Mutating a minibinder against a Vibrio GGDEF domain

The surface this binder covers is formed largely by two helices and neighbouring loops of a GGDEF domain-containing protein from an unclassified Vibrio. Leucine and phenylalanine side chains lie there among charged and polar ones, and the 71-residue minibinder lays its second helix across them. All structures and effects described here come from computational prediction and assessment of the interface, not from measurement.

Target sequence: ELTGCYSRFKGNQLIEQQIQRAQPFTLLYIDLDGFKAVNDEFGHDAGDKVLQITAQRILHLLDDGQFATRIGGDEVILCLPNIEDTKELEQFQSFLQHACRAPMFIHFQNVHIGLSVGLARFPHEGSCSDSLIQHADQMMYLTKRSRT

Starting binder sequence: ETIEELSDIFKALAKELEDLLKKLGSSFDDDDDDDDSDAFKLKMKAKLLLVELFEIKQARQDMEEAEEEAR

Structure prediction before any mutation:
């Protein structure tokens, strides 16, 4: 809500509504790489600004019917109905990464963060909100680990 | 960056967005169903330009406020 994203409860409710409509969608589980370092080096106020700027960048990329839910301090879930093919999904991810990697000018410093992203497709990778989220989280974690 | 540099960048990006929106409007011709992915890519580029324009506008406002406080 500070970021303009739905709460965990409301976001989960909306995801379950998509499942009840039997409408295919993709979930993206997003983690902000380097967020804790920003808080440690520049303070909590800087971390809040990073979240606000990142959320606004994400929200501008969404189309009608798509939404974002913040589920933790630096974790966001996107729900993307209306992206039907793999090419469009790959392009969306490329634009997402590009938008969020742009530097942020905070406290007279250029601050940079990265995104780790994992996907889950309804109905292919799960039949309920919890299993879809868990799958996307696992895929996001694998992406994060492969950067070492 | 100066306020003037940000204003110049804003104008250049706004023109790029305008040109992109013209292309997007012409690519919605239903008689030519040649490449739907081009329309999606153009729409995403437009959204990215809007993000950039919004952030430049905010940076300019922040600089103007800082100058007023320094007086």

Each trial mutates the binder and compares the result with the baseline, the best design up to that point. Mutated positions lie in the binder's second helix unless stated otherwise.

The p.Phe40Gln variant is predicted to be far less able to bind the target. In the baseline, Phe40 rests against the target's Ile83, Glu88 and Gln91, whereas the variant cannot be placed reliably. Glutamine probably lacks the broad nonpolar face needed to cover that patch.

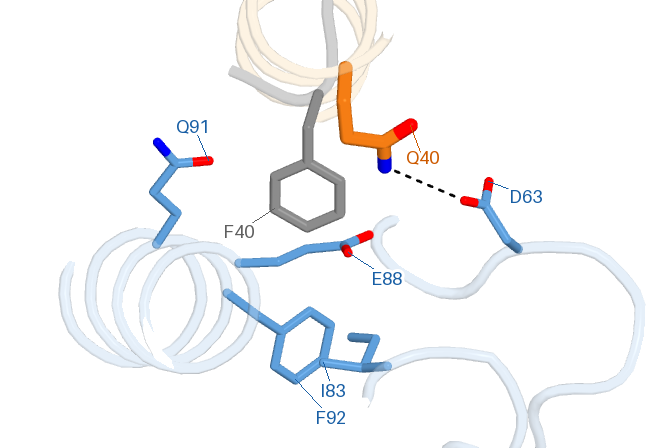
The p.Phe40Gln site near target Ile83, Glu88 and Gln91, with the old side chain gray, the new one orange and target residues blue. Dashes in these pictures mark polar contacts in a single prediction; a bond that most other predictions lack is treated as absent in the text.

The p.Glu55Phe mutation probably makes a much worse binder. Glu55 lies against the target's Arg57 and forms a salt bridge with it. Phenylalanine cannot pair with that charge, which may be why no dependable binding arrangement emerges.

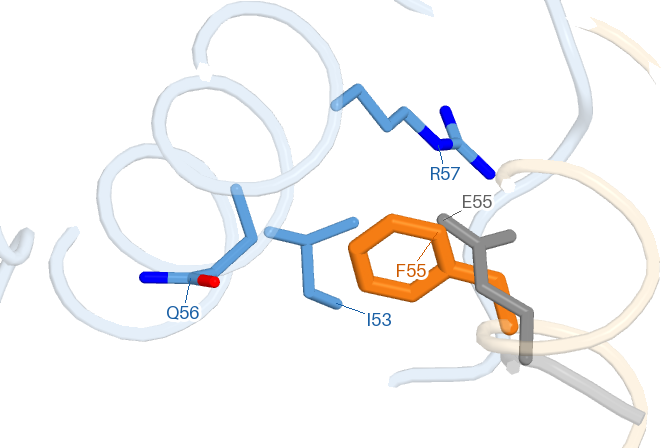
The p.Glu55Phe site beside target Ile53, Gln56 and Arg57.

With p.Met44Leu in place, predicted binding is about the same as for the baseline. Met44 touches the target's Leu61, Phe92 and Phe95; leucine keeps both phenylalanines but exchanges Leu61 for Gln91. The binder's Lys47 also gains contact with target His60 and a salt bridge to Asp63. A similarly sized hydrophobic residue seems to serve, but Met44 stays.

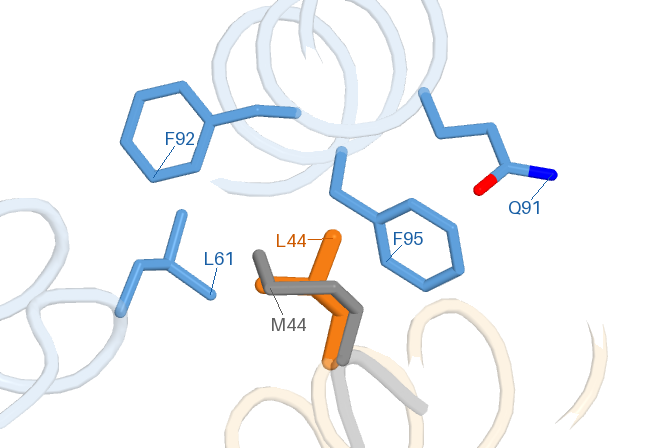
The p.Met44Leu site among target Leu61, Gln91, Phe92 and Phe95.

If p.Phe40Tyr/p.Met44Tyr is applied, binding is expected to fall sharply. The model no longer settles on a position for the binder. Tyrosine adds a hydroxyl at 40, near target Ile83, and a rigid ring at 44, where methionine fits against target Leu61, Phe92 and Phe95. Either could crowd the interface.

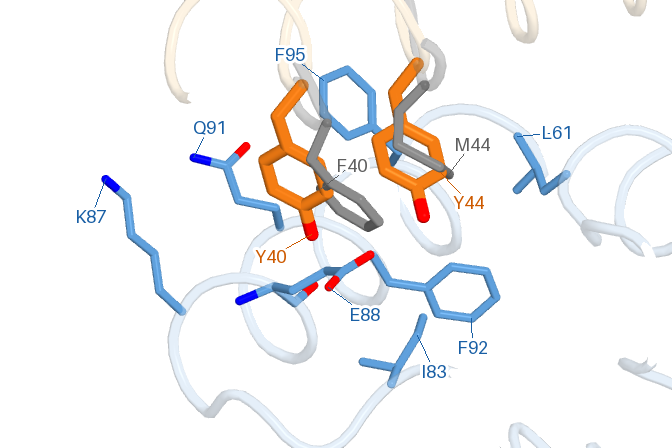
The p.Phe40Tyr/p.Met44Tyr sites with target Leu61, Ile83, Glu88, Phe92 and Phe95.

Under p.Leu48His, computed affinity drops steeply. Leu48 nestles against the target's Phe95, His98 and Ala99, and with histidine the binder's placement becomes uncertain. A flat, polar ring is probably a poor substitute for leucine in this largely nonpolar site.

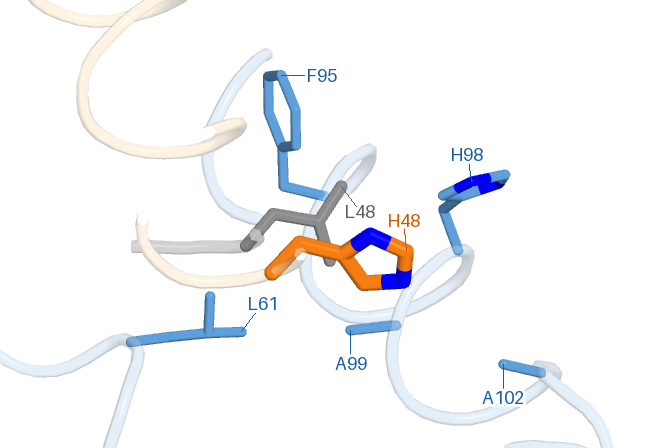
The p.Leu48His site near target Phe95, His98 and Ala99.

Following p.Lys45Arg/p.Leu48Asn, the target is predicted to be bound far worse than by the baseline. Both original residues touch target Phe95, and the variant yields no trustworthy complex. Arginine preserves the charge at 45, while asparagine makes 48 polar. The latter is the likelier cause, given the histidine result, but the pair does not separate them.

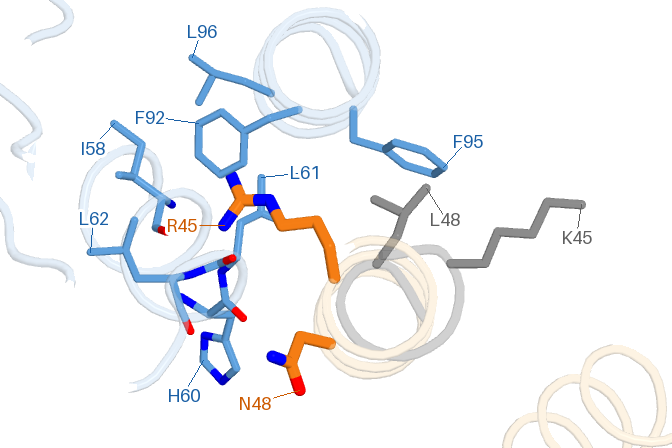
The p.Lys45Arg/p.Leu48Asn variant laid onto the earlier design's pose, near target Leu61, Phe92 and Phe95.

The p.Leu48Ser variant is expected to be less able to bind the target. Again the binding position is unresolved. Serine is small and polar, and would presumably leave empty much of the space that leucine fills against target Phe95, His98 and Ala99.

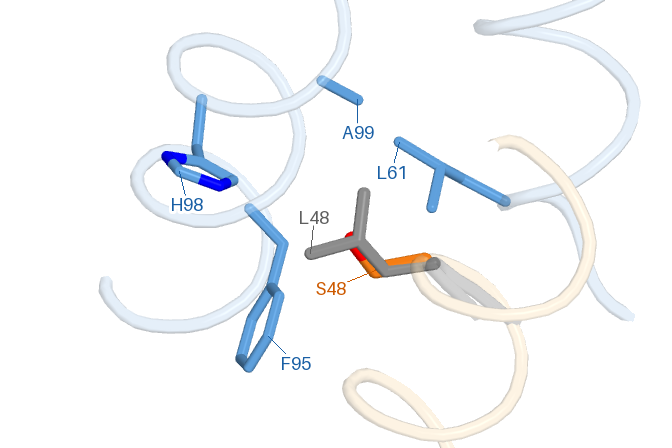
The p.Leu48Ser site facing target Leu61, Phe95, His98 and Ala99.

The p.Ala59Gln mutation probably makes a better binder. Alanine has no lasting contact with the target, but glutamine reaches Phe105 on a target strand. The binder's Lys47 also gains a hydrogen bond to the backbone of target Leu61. The longer side chain appears to extend the interface, and Gln59 enters the baseline.

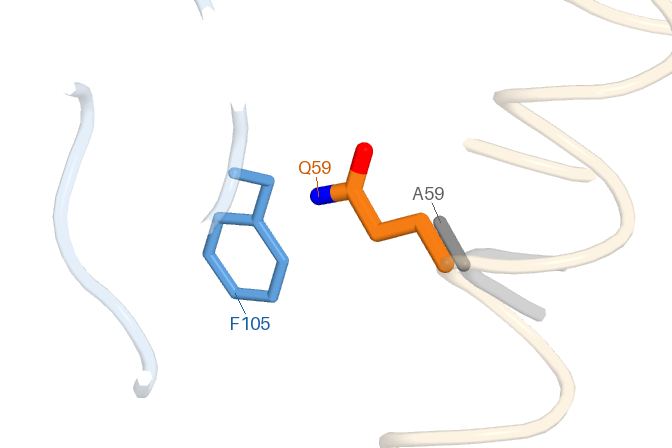
The p.Ala59Gln site beside target Phe105.

With p.Phe54Ile in place, modelled binding is stronger than for the baseline. Phe54 makes no consistent contact with the target, whereas isoleucine settles against its His60. The compact, branched side chain may fit beside that ring more readily than a larger one. Ile54 is carried forward.

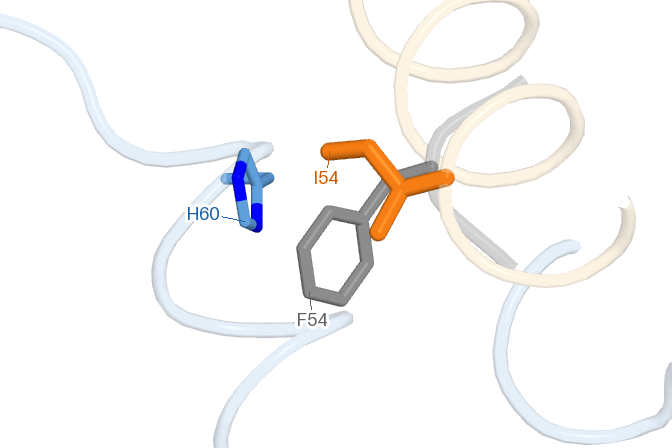
The p.Phe54Ile site beside target His60.

If p.Val51Asp is applied, binding is predicted to decline greatly. Val51 sits against the target's Arg57 and His60, and the aspartate variant finds no convincing placement. Although a nearby arginine might seem to invite an acid, this position probably needs nonpolar packing, and burying a carboxylate is costly.

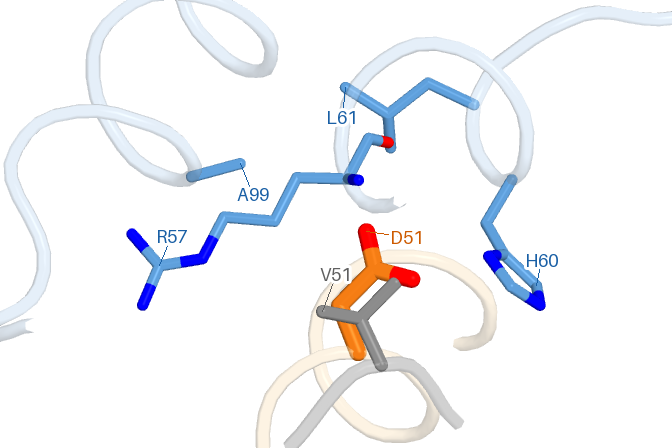
The p.Val51Asp variant laid onto the earlier design's pose, near target Arg57, His60 and Leu61.

Under p.Val51Ile/p.Ala66Arg, predicted affinity goes up. Isoleucine keeps valine's contacts with target Arg57 and His60 and, being one carbon larger, also reaches Leu61. Arginine touches target Phe108, as alanine does, and could offer its ring more surface. Neither mutation is tested alone, so the gain belongs to the pair, and both join the baseline.

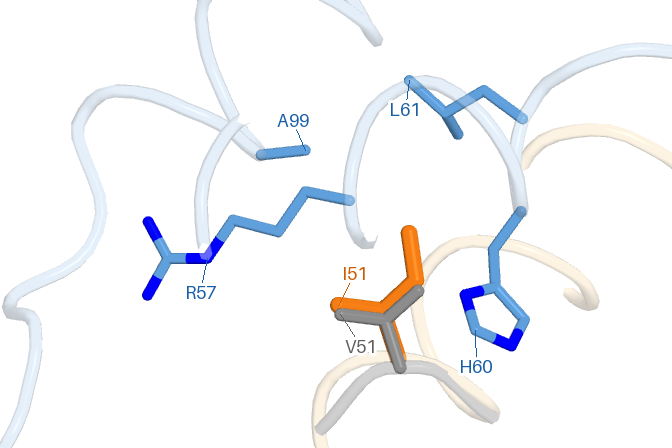
The p.Val51Ile site among target Arg57, His60, Leu61 and Ala99.

Following p.Gln59Glu, the target is expected to be bound less well than by the baseline. Glutamate gives up glutamine's contact with target Phe105. The binder's Met63 loses that ring too, and its Lys47 loses the hydrogen bond to the target's Leu61 backbone. Since glutamine and glutamate are nearly the same shape, the negative charge probably suits the aromatic surface poorly.

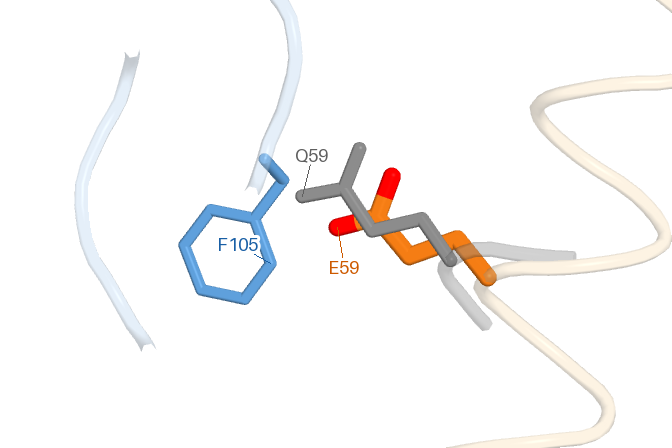
The p.Gln59Glu site beside target Phe105.

The p.Met63Leu variant is predicted to be about as able to bind the target as the baseline. Leucine lies against target Phe105 just as methionine does, suggesting that either hydrophobic side chain suffices. Met63 is retained.

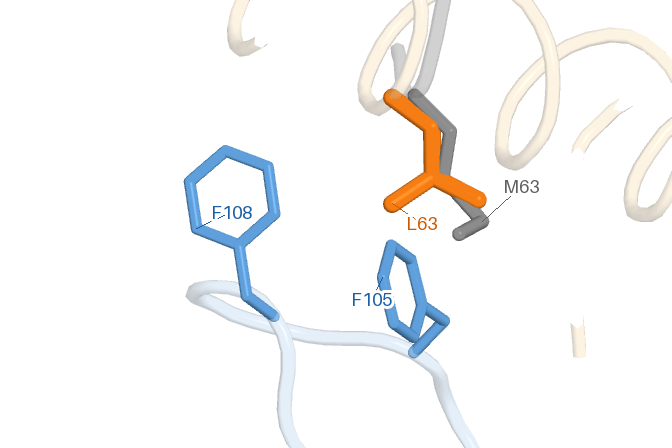
The p.Met63Leu site near target Phe105 and Phe108.

The p.Lys47Arg mutation is probably neutral for binding. Lys47 rests on target Leu61 and hydrogen-bonds to the backbones of Leu61 and Leu62. Arginine keeps the Leu61 interactions but trades the Leu62 bond for packing and a salt bridge with target Asp63. The exchange appears even, and lysine remains.

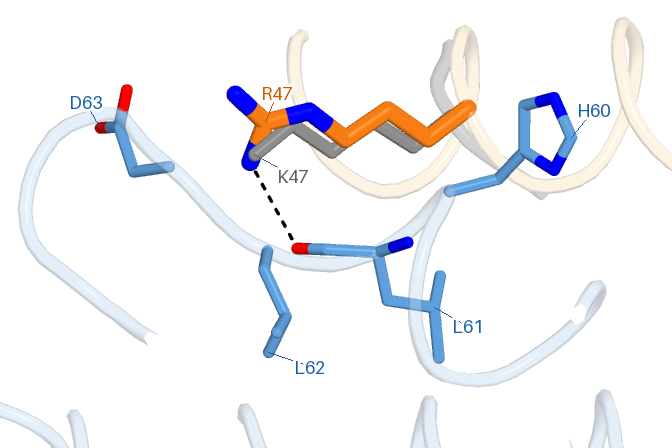
The p.Lys47Arg site near target Leu61, Leu62 and Asp63.

With p.Lys47Tyr in place, computed binding is far weaker than for the baseline. No reliable complex is obtained. Lysine and arginine both bring a positive group on a flexible chain to the target backbone around Leu61, which a stiff, uncharged ring presumably cannot imitate.

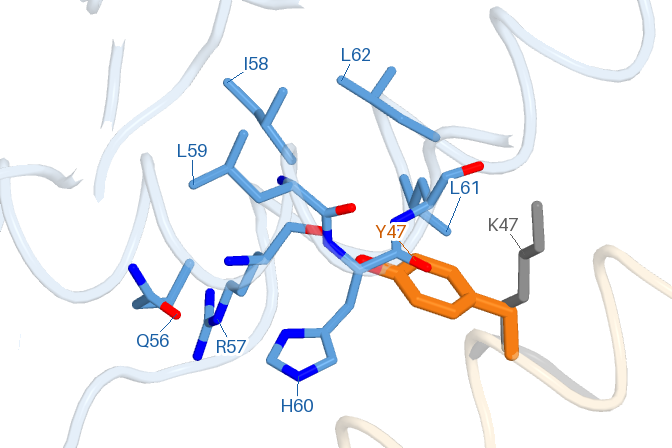
The p.Lys47Tyr variant laid onto the earlier design's pose, near target His60, Leu61 and Leu62.

If p.Ser37Leu is applied, binding is expected to stay roughly level. Ser37, in a binder loop, has no persistent target contact, while leucine touches target Lys87 and Glu88. Meanwhile the binder's Lys41 shifts from target Phe95 to Gln91. These charged neighbours may offer leucine little reward, and the mutation is not kept.

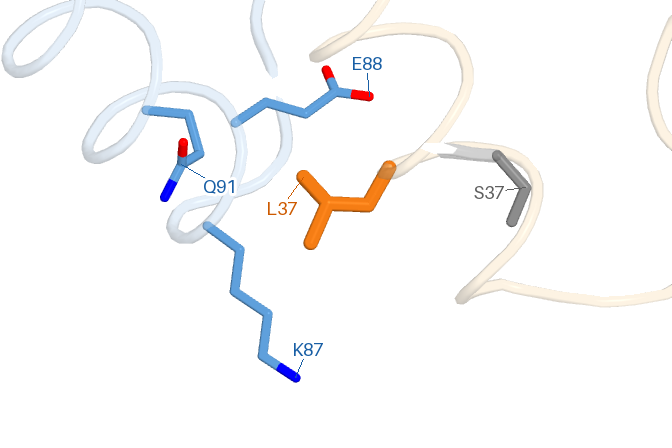
The p.Ser37Leu site near target Lys87, Glu88 and Gln91, with the old binder laid onto the new pose.

Under p.Phe10Glu/p.Asp35Asn, predicted affinity holds about steady. Position 10 is in the binder's first helix and position 35 in a loop. Neither engages the target steadily before or after mutation, which is consistent with the small effect. The baseline is unchanged.

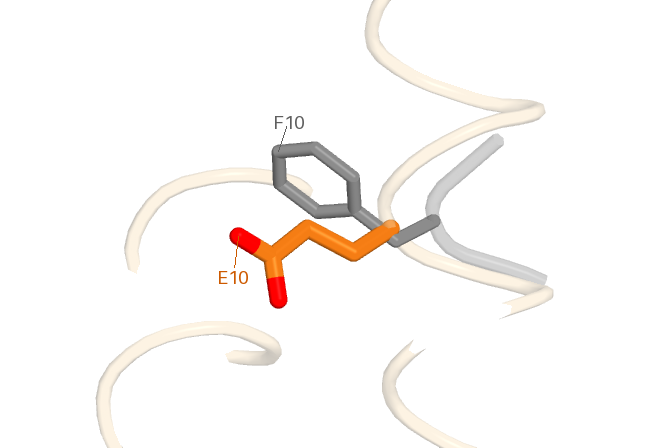
The p.Phe10Glu site, with no target residue close enough to be drawn.

Following p.Phe40Asn/p.Leu48Ile, the target is predicted to be bound much worse than by the baseline. Phe40, which now also touches target Phe92, becomes small and polar, while the branch at 48 moves closer to the backbone. The binder's position is left in doubt. Losing the ring could be enough, as the glutamine trial suggests, so isoleucine's own effect is unknown.

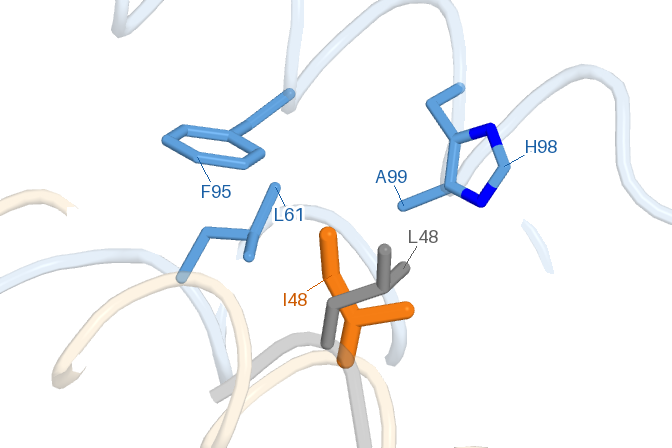
The p.Leu48Ile site facing target Phe95, His98 and Ala99.

The p.Phe40Glu/p.Lys45Pro variant is expected to be far less able to bind the target. Glutamate holds none of phenylalanine's contacts and may be repelled by target Glu88. Proline still touches target Phe95, as lysine does, but tends to distort helices. The binder's Lys41 also loses target Phe95, and its Met63 loses Phe105. Either mutation could contribute.

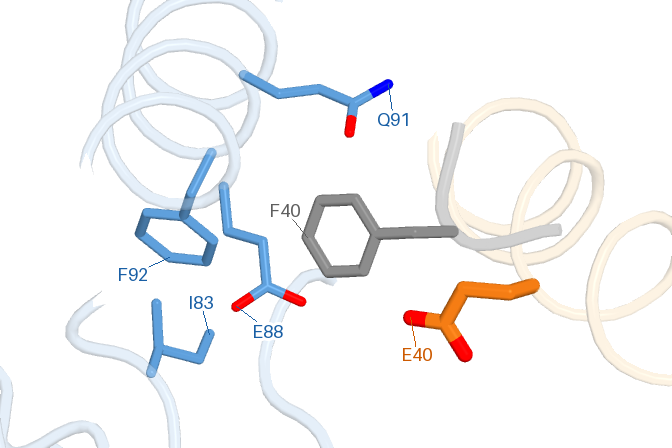
The p.Phe40Glu site near target Ile83, Glu88, Gln91 and Phe92.

The best design overall carries p.Val51Ile/p.Phe54Ile/p.Ala59Gln/p.Ala66Arg. Its interface is modelled with confidence, and it is predicted to bind far better than the starting design.

Final binder sequence: ETIEELSDIFKALAKELEDLLKKLGSSFDDDDDDDDSDAFKLKMKAKLLLIELIEIKQQRQDMEEREEEAR

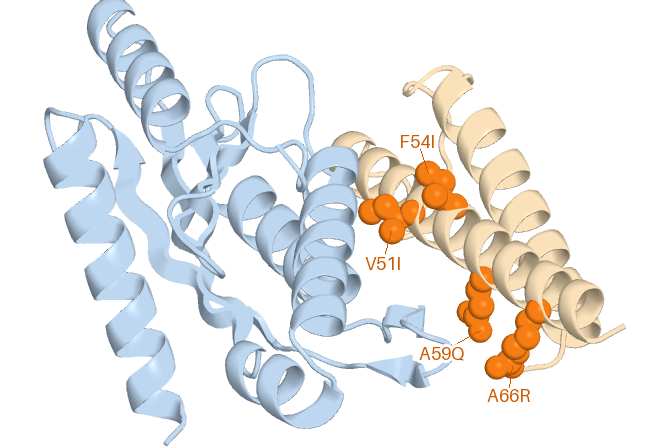
The whole final complex, with the target pale blue, the binder pale orange and side chains that differ from the start as orange spheres.

The predictions favor a helix with a hydrophobic core of contacts: phenylalanine at binder position 40 against target Ile83, Glu88, Gln91 and Phe92, methionine or leucine at 44 against Phe92 and Phe95, and leucine at 48 against Phe95, His98 and Ala99. Around this core they favor lysine or arginine at 47 for the target's Leu61 backbone and glutamate at 55 for its Arg57. The binder's Lys43 also pairs with target Asp63, though it is never varied.

Farther along the helix, the models prefer isoleucine at 54 beside target His60, and glutamine at 59 with methionine or leucine at 63 against target Phe105. Isoleucine at 51, reaching target Leu61, and arginine at 66, on target Phe108, are supported as a pair. The predictions argue against polar replacements at 40 and 48, acids at 51 and 59, and aromatic rings in place of the charged residues at 47 and 55.